An aspartate on a loop just past a helix stood out among the many leucines and valines of this binding site. The target was UDP-N-acetylmuramate--L-alanine ligase from Candidatus Oscillibacter excrementigallinarum, possibly a single domain of it, and the binder was a nanobody. All structures and binding effects here came from calculation, not experiment.

Target sequence: MAKELPYKRVVLAFQPHTYSRTAKLFDRFVEELKLADAAIVAEIYAARETNTIGISSGDLCKKVPGSVYCSNLEQVTDRLRAIAQPGDLVLTVGAGDIYRAGEALLKE

Starting nanobody: QVQLVESGGGLVQAGGSLRLSCAASGYTSNFQYMGWFRQAPGKEREGVAAMFTIGNTPLYADSVKGRFTISRDKGKNTVYLQMDSLKPEDTATYYCAAKSKNGGGLDDLHWGQGTQVTVSS

Backbone model:
């Protein structure tokens, strides 16, 4: 695994945690998403919040050309399987369940 | 242009420790990662550890996991490799590397000059 450095590209699967945190950190999330060669953004994990702000992960994708919105983690896994190539590094960041999508891909 | 300067190499007895540093200067924004590779005589260069900017995510070779620790300063222009429980097979020239995002307008992978680490038994 580590002997595969340098990786050809970085594929990021990101799920923001809570609406309020996403609104507060919006610009920072956009900048991190732009560092990936391919970015998949899962819908915001609400936790116990109600979306009074009206924000979604689609708003992040509008700021990151080429990124892909996924409404749930099953769509994230399906998208990762479709785009992953030999030499890719898949990073999963954000709410804990996104980690499971990355684990499923790595076992293949 | 990007310049990477390593320091901290040397001669140490097996079981000992060294700390490598790598400072980046020049156009240094937007690295995907900074990290360390090594090359022993007669062998291919291999990845040792990397610190990915996204999520501050460290990655290690299996052969060094648990013994080496990569870290990065707040400015993200300097990366460190703490090497503990060193073994003779860790003997190599250690190179700092920094990788830009593909299509970022610069050469994608930048290398330092290397620093020698020698672990005696």
């Amino acid at each position: 695994m580590a002997k595969e450095l340098p990786y050809k590209r970085v594929v990021l699967a990101f799920q923001p945690h809570t609406y309020s945190r996403t609104a507060k950190l919006f610009d920072r999330f956009v900048e991190e998403l732009k560092l990936a060669d391919a970015a998949i953004v899962a819908e915001i994990y609400a936790a116990r919040e109600t979306n009074t702000i009206g924000i979604s992960s689609g708003d992040l994708c509008k700021k990151v050309p080429g990124s892909v919105y996924c409404s749930n983690l099953e769509q994230v896994t399906d998208r990762l399987r479709a785009i992953a190539q030999p030499g890719d590094l898949v990073l999963t960041v954000g709410a804990g369940d996104i980690y499971r999508a990355g684990e499923a891909l790595l076992k293949e | 242009q990007v310049q990477l300067v390593e320091s901290g190499g040397g001669l140490v007895q097996a079981g000992g420790s060294l700390r490598l540093s790598c400072a980046a200067s020049g156009y240094t924004s937007n690295f995907q990662y900074m990290g360390w590779f090594r090359q022993a005589p007669g062998k291919e260069r291999e990845g040792v550890a990397a610190m990915f900017t996204i999520g501050n995510t460290p990655l290690y070779a299996d052969s060094v996991k648990g013994r080496f620790t990569i870290s990065r300063d707040k400015g993200k222009n300097t990366v460190y490799l703490q090497m503990d429980s060193l073994k003779p097979e860790d003997t190599a020239t250690y190179y700092c590397a920094a990788k830009s995002k593909n299509g970022g307008g610069l050469d994608d992978l930048h290398w330092g000059q290397g620093t020698q680490v020698t672990v005696s038994s």

Numbering runs sequentially along each chain, without an antibody scheme. A script chose substitutions in the nanobody, and each mutant was compared with the parent sequence, meaning the best design up to that point.

## Mutant 1

Q32D+I54Y was predicted to destabilize the complex greatly, and no reliable pose emerged. In the parent sequence, Gln32 of CDR1 had packed on target Val10 and hydrogen-bonded to Asp37 and the Leu35 backbone. Ile54 of CDR2 had sat against target Leu12, Leu35, Ala36 and Leu91. Aspartate could repel Asp37, and tyrosine could crowd that nonpolar patch.

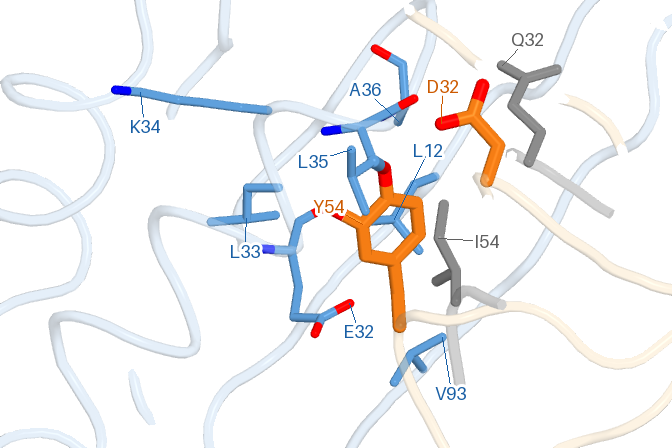
Q32D and I54Y near target Leu12, Leu35 and Ala36, with old side chains gray, new ones orange and target residues blue. Here and below, any dashes link polar atoms that lie close in one sampled model; some don't hold up in repeat predictions, and the text doesn't count them.

## Mutant 2

T53S+K101L ranked higher and became the parent sequence. In CDR2, Ser53 only grazed target Leu35, where threonine had packed. In CDR3, Leu101 gave up lysine's hydrogen bonds to the target's Lys34 and Ala36 backbone and rested on Leu35 and Asp37. Binder Tyr33 gained a hydrogen bond to the target Tyr7 backbone, while Asn102 lost its backbone bond to Asp37. Neither substitution could be credited alone.

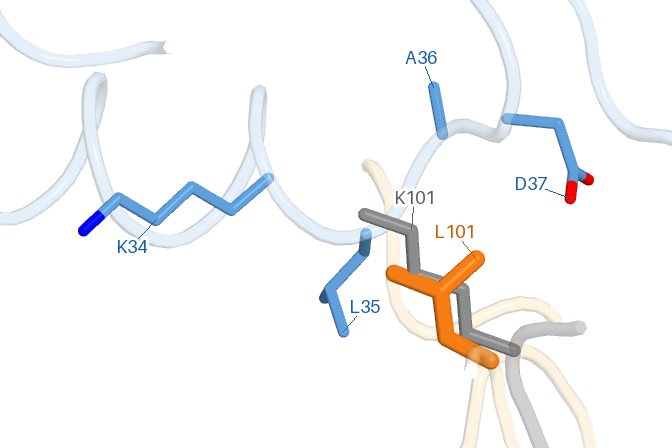
K101L beside target Lys34, Leu35, Ala36 and Asp37.

## Mutant 3

F31D+S53T was disfavored by the calculation. Thr53 regained its packing on target Leu35, and Asp31 in CDR1 brushed that residue, where phenylalanine had made no lasting contact. However, binder Tyr33 lost its new hydrogen bond and Ala50 left target Leu5. A charge beside a leucine may also have been costly.

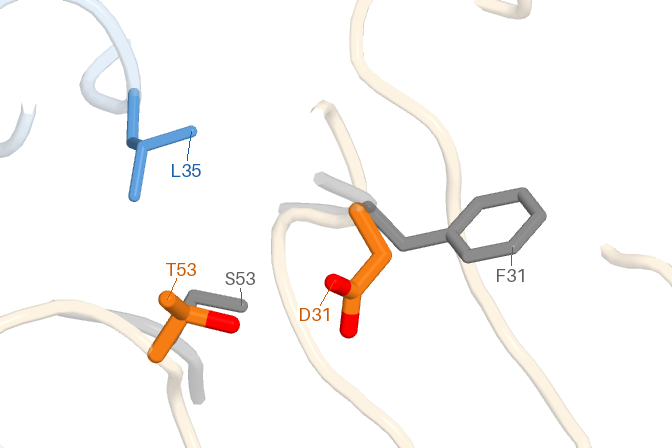
F31D and S53T with target Leu35.

## Mutant 4

With I54L+L59H, predicted binding was much weaker. No dependable pose remained to show what became of Ile54's contacts or of CDR2 Leu59's packing on target Tyr7 and Leu89. Leucine branches differently from isoleucine and may have fitted poorly, or histidine may have been too polar for its neighbors.

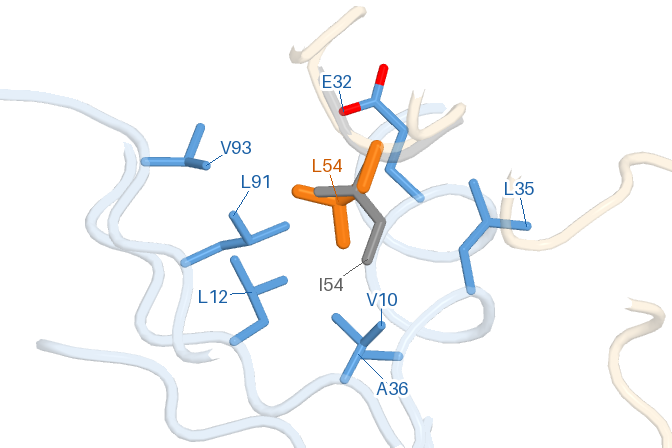
I54L among target Val10, Leu12, Leu35 and Leu91.

## Mutant 5

S53F+N102S was a better predicted binder and was carried forward. Phe53, like serine, only skimmed target Glu32 and Leu35. Ser102 in CDR3 lightly touched target Asp37, where asparagine had no steady partner. The gain may have been indirect, since binder Phe52 now reached target Leu91 and Leu59 reached Ala2.

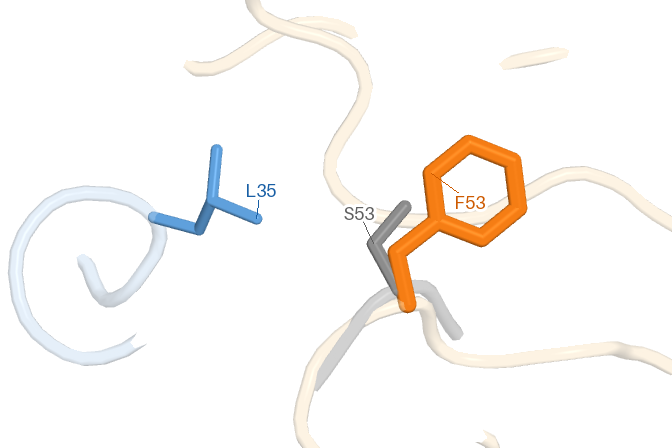
S53F next to target Leu35.

## Mutant 6

L101R+S102D ranked lower. Arg101 restored the hydrogen bonds that lysine had made to the target's Lys34 and Ala36 backbone and packed on Leu35, but gave up leucine's contact with Asp37. Asp102 lost serine's light touch on target Asp37, plausibly through repulsion between like charges.

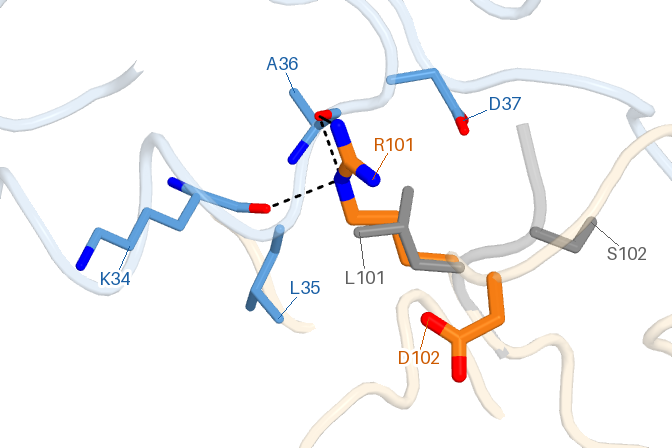
L101R and S102D with target Lys34 through Asp37.

## Mutant 7

F52G+L59I left predicted binding about the same, and the parent sequence was kept. Glycine removed the CDR2 ring's packing on target Tyr7, Val10, Leu89 and Leu91, while Ile59 traded target Met1 and Tyr7 for Leu89. Other binder residues seemed to compensate: Tyr33 packed on Tyr7, Thr57 met Leu91, and Gly105 formed a backbone hydrogen bond with Lys8.

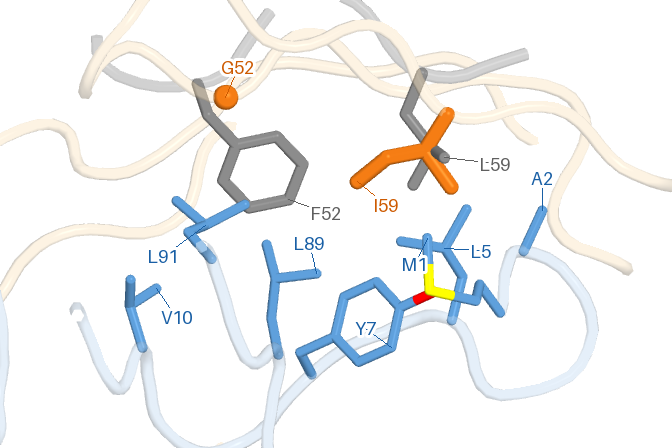
F52G and L59I near target Tyr7, Val10, Leu89 and Leu91.

## Mutant 8

The calculation disfavored N30R+G103A. Asn30 in CDR1 had only brushed target Leu35, whereas arginine packed on it and formed a salt bridge with target Glu31. Position 103 in CDR3 had no steady contact either way. Binder Leu101 lost target Asp37 and Leu59 shifted from Tyr7 to Leu89, changes that may have outweighed the salt bridge.

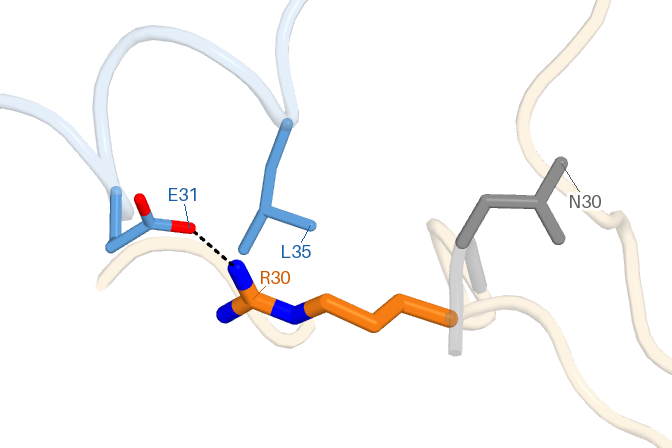
N30R with target Glu31 and Leu35.

## Mutant 9

I54A+L106F+L109Q was a far poorer predicted binder. Of isoleucine's partners, the short Ala54 kept only target Leu12. In CDR3, Leu106 had packed on target Pro6 and Lys8, and Leu109 on Pro6, but neither replacement held a contact. Binder Tyr33's hydrogen bond also went. Nonpolar packing was thus stripped from separate parts of the site at once.

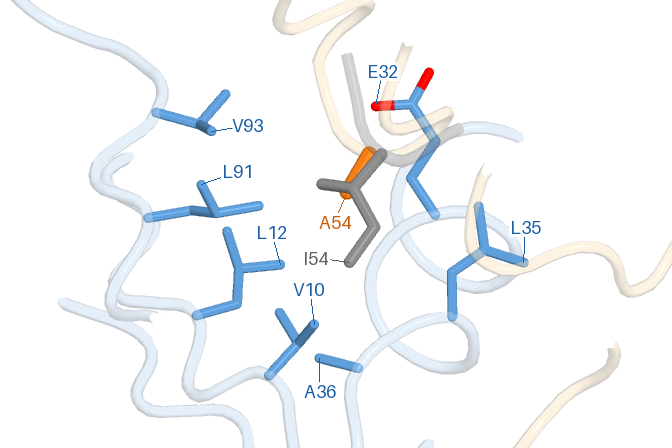
I54A facing target Leu12, Leu35, Ala36 and Leu91.

## Mutant 10

Q32Y+S102H ranked far lower and could not be placed on the target with confidence. Ser102 had contributed only a slight contact with target Asp37, so Gln32 was the likelier loss. A rigid ring probably could not reproduce its amide's bonds to target Asp37 and the Leu35 backbone.

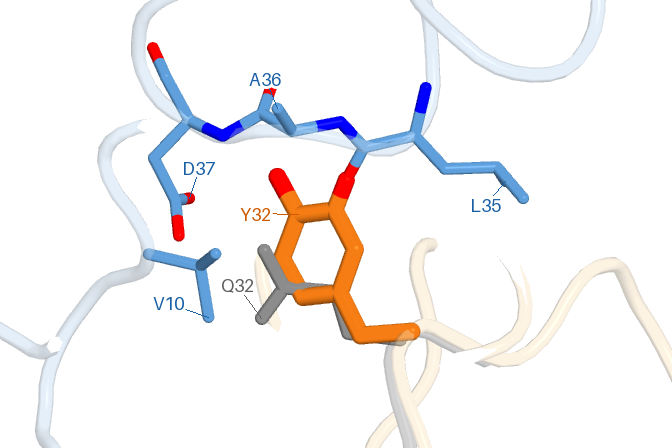
Q32Y beside target Val10, Leu35, Ala36 and Asp37.

## Mutant 11

Predicted binding was weaker for G104D+L106Y. Gly104 in CDR3 had lain lightly against target Lys8, Arg9 and Asp37, but aspartate found no steady partner despite the nearby positive charges. Tyr106 kept target Pro6 and lost Lys8. Binder Tyr33's hydrogen bond and the contacts of Phe37 with Pro6 and Ala50 with Leu5 disappeared, suggesting a disturbed fit along this target loop.

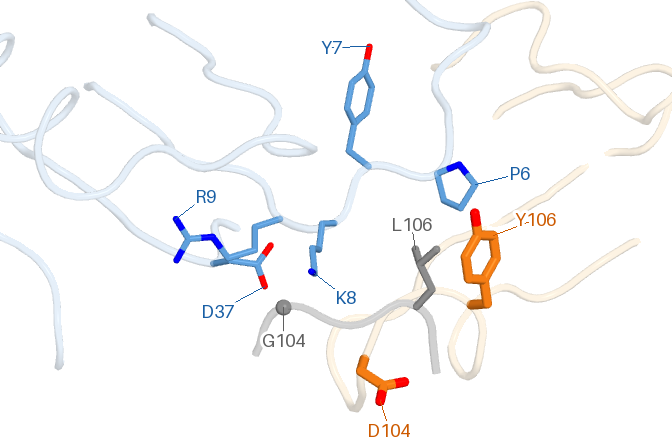
G104D and L106Y near target Pro6, Lys8, Arg9 and Asp37.

## Mutant 12

Y33W+L109M was strongly disfavored by the calculation. Met109 still packed on target Pro6, as leucine had. Trp33 in CDR1 also lay on Pro6, abandoning tyrosine's packing on Leu5 and its bond to the Tyr7 backbone. Binder Ala50 lost Leu5 too, so the larger ring may have displaced the target loop.

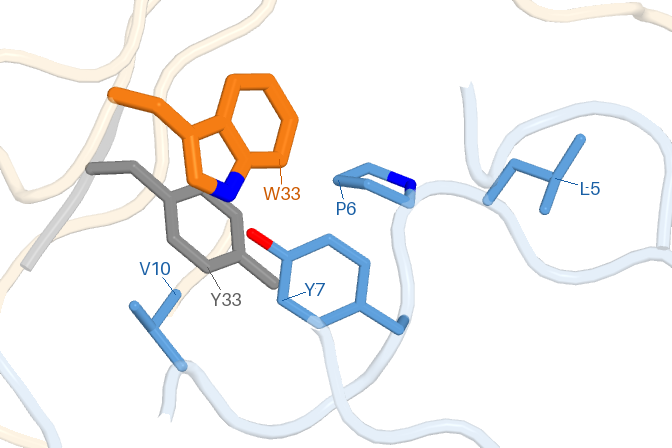
Y33W with target Leu5, Pro6, Tyr7 and Val10.

## Mutant 13

L59I+K99D was predicted to bind much more weakly and gave no trustworthy pose. Leu59 had packed on target Met1, Ala2 and Tyr7, and Lys99 of CDR3 on target Lys8. Because L59I had been tolerated alongside F52G, suspicion fell on Asp99, which shortened the side chain and reversed its charge.

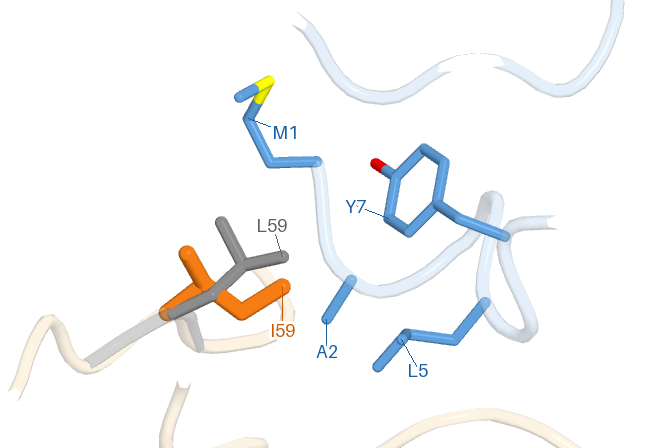
L59I laid onto the parent's pose, near target Met1, Ala2, Leu5 and Tyr7.

## Mutant 14

F53R+G55K+L101H was predicted to destabilize the complex. Arg53 packed on target Leu35, which phenylalanine had only skimmed. His101 kept the packing on target Asp37 and added hydrogen bonds to it and the Ala36 backbone. Lys55 in CDR2 reached target Val93 but lost glycine's backbone bond to Glu32, and binder Phe52 left Leu91. Placing charges against nonpolar residues may have cost more than the new bonds returned.

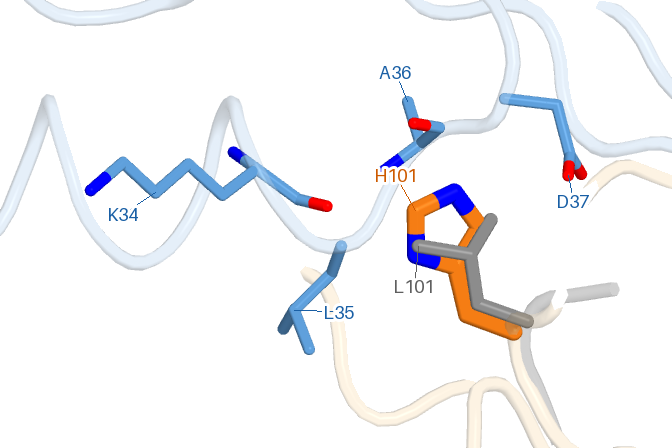
L101H beside target Lys34 through Asp37.

## Mutant 15

L101S+G103Y ranked much lower. Ser101 made only glancing contact with target Leu35, Ala36 and Asp37, in place of leucine's packing on Asp37. Tyr103 just reached Asp37, where glycine had no steady contact. Lost packing or a stiffer CDR3 could have contributed, though these small contact changes did not explain so large a drop.

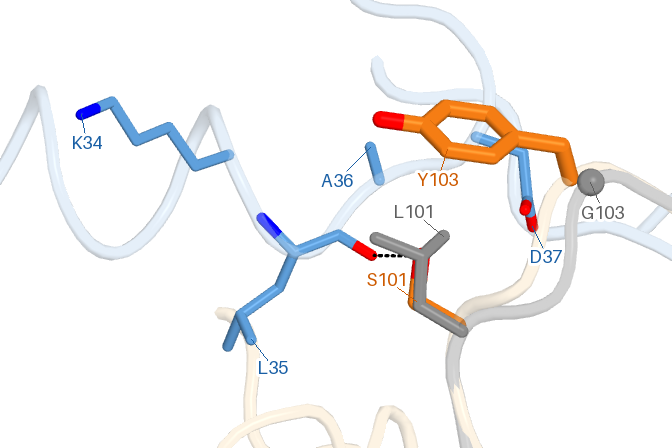
L101S and G103Y near target Leu35, Ala36 and Asp37.

## Mutant 16

F31L+G105S was favored by the calculation and became the parent sequence. Like the residues they replaced, Leu31 only grazed target Leu35 and Ser105 of CDR3 only grazed target Lys8. Binder Thr57 gained packing on target Leu91, but the contacts otherwise offered little explanation.

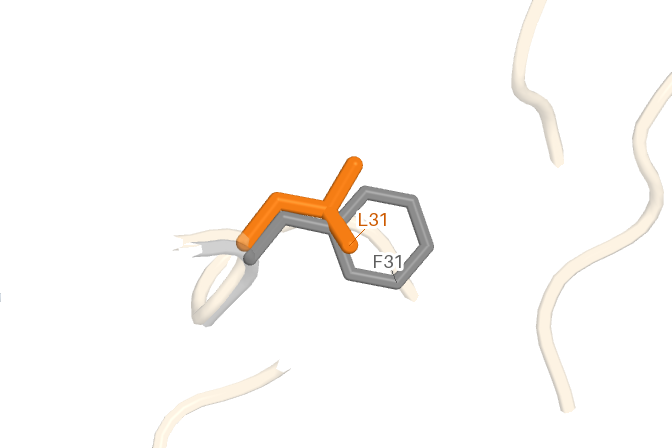
F31L, with no target residue close enough to be drawn.

## Mutant 17

For L31I+F52V+F53S, predicted binding was stronger, and all three substitutions were kept. Ile31 and Ser53 stayed at the fringe, with only light contacts to the target helix. Val52 retained target Leu89 but gave up phenylalanine's Tyr7, Val10 and Leu91. Binder Tyr33 moved from Val10 to Tyr7, Leu59 moved from Tyr7 to Leu89, and Lys99 packed on Lys8. As with F52G, removing the ring may have let neighbors settle differently.

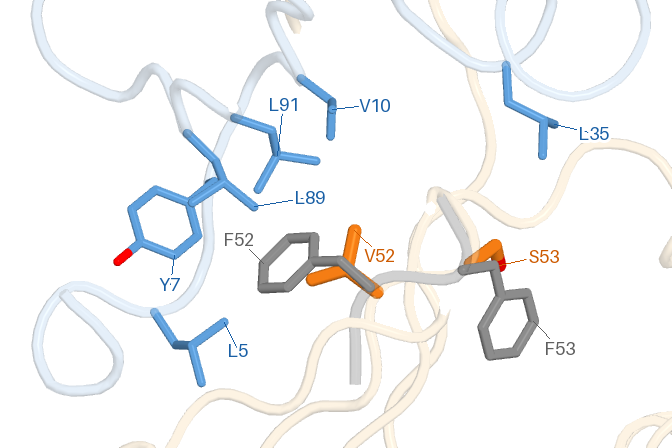
F52V and F53S near target Tyr7, Val10, Leu35 and Leu89.

## Mutant 18

Y33R+L101F was a much poorer predicted binder, with no convincing pose. Tyr33 had packed on target Leu5 and Tyr7 and bonded to the Tyr7 backbone, while Leu101 had rested on Asp37. Arginine probably suited the nonpolar neighbors badly and brought positive charge toward target Lys8 and Arg9, though Phe101 may have shared the blame.

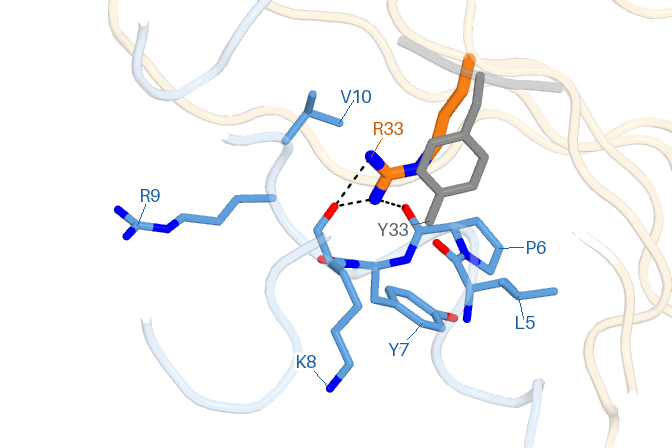
Y33R beside target Leu5 through Val10.

## Mutant 19

The calculation heavily disfavored L101F+S105R+L109I. Each new residue kept its predecessor's target contact: Phe101 packed on Asp37, Arg105 grazed Lys8, and Ile109 packed on Pro6. Binder Tyr33 lost its packing on Tyr7, and Lys99 its packing on Lys8. Repulsion between Arg105 and target Lys8 was possible, but the contacts only partly explained the decline.

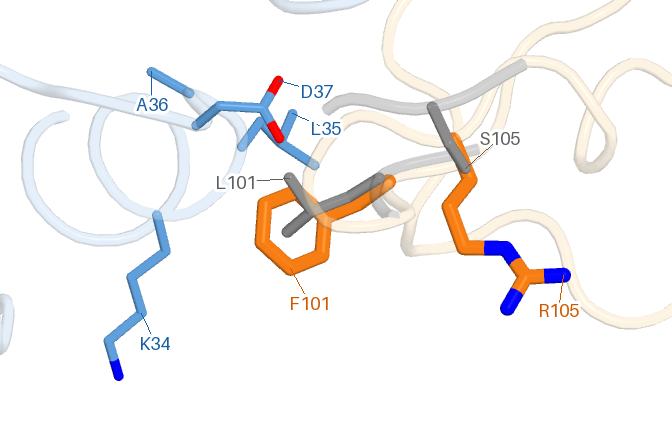
L101F and S105R, with target Lys34 through Asp37 drawn.

## The final design and what the target wants

Mutant 17 was the best design overall. It carried F31I+F52V+T53S+K101L+N102S+G105S relative to the start, ranked far higher, and had a confidently predicted interface.

Final nanobody: QVQLVESGGGLVQAGGSLRLSCAASGYTSNIQYMGWFRQAPGKEREGVAAMVSIGNTPLYADSVKGRFTISRDKGKNTVYLQMDSLKPEDTATYYCAAKSLSGGSLDDLHWGQGTQVTVSS

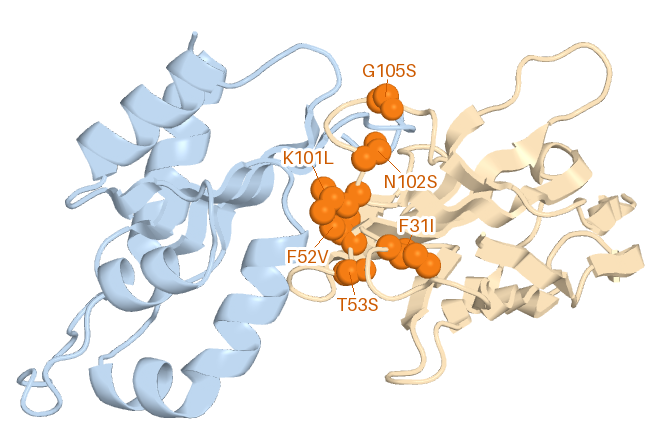
The final complex, with the target pale blue, the binder pale orange and side chains that differ from the start as orange spheres.

The predictions favored keeping binder Ile54 against target Leu12, Leu35, Ala36 and Leu91, and Gln32 as a neutral hydrogen-bonding partner for Asp37 and the Leu35 backbone. They also favored Tyr33, which combined packing on target Leu5 and Tyr7 with a bond to the Tyr7 backbone. Every mutant that replaced one of these ranked far lower, although each carried other substitutions too.

Nonpolar side chains covered much of the rest. Binder Phe37 in the framework, Ala50, Leu106 and Leu109 lay on target Leu5 or Pro6, Val52 and Leu59 on Leu89, and Leu101 on Asp37. Lys99 packed on target Lys8 and bonded to its backbone, while Gly55 and Gly103 made backbone bonds to Glu32 and Asp37.

Overall, the calculation favored medium-sized aliphatic residues at binder positions 52 and 101 and serine at 102 and 105, while position 53 accepted serine or phenylalanine. It disfavored mutants that introduced aspartate, placed aromatic rings in CDR3, or gained a salt bridge or hydrogen bond while losing established packing.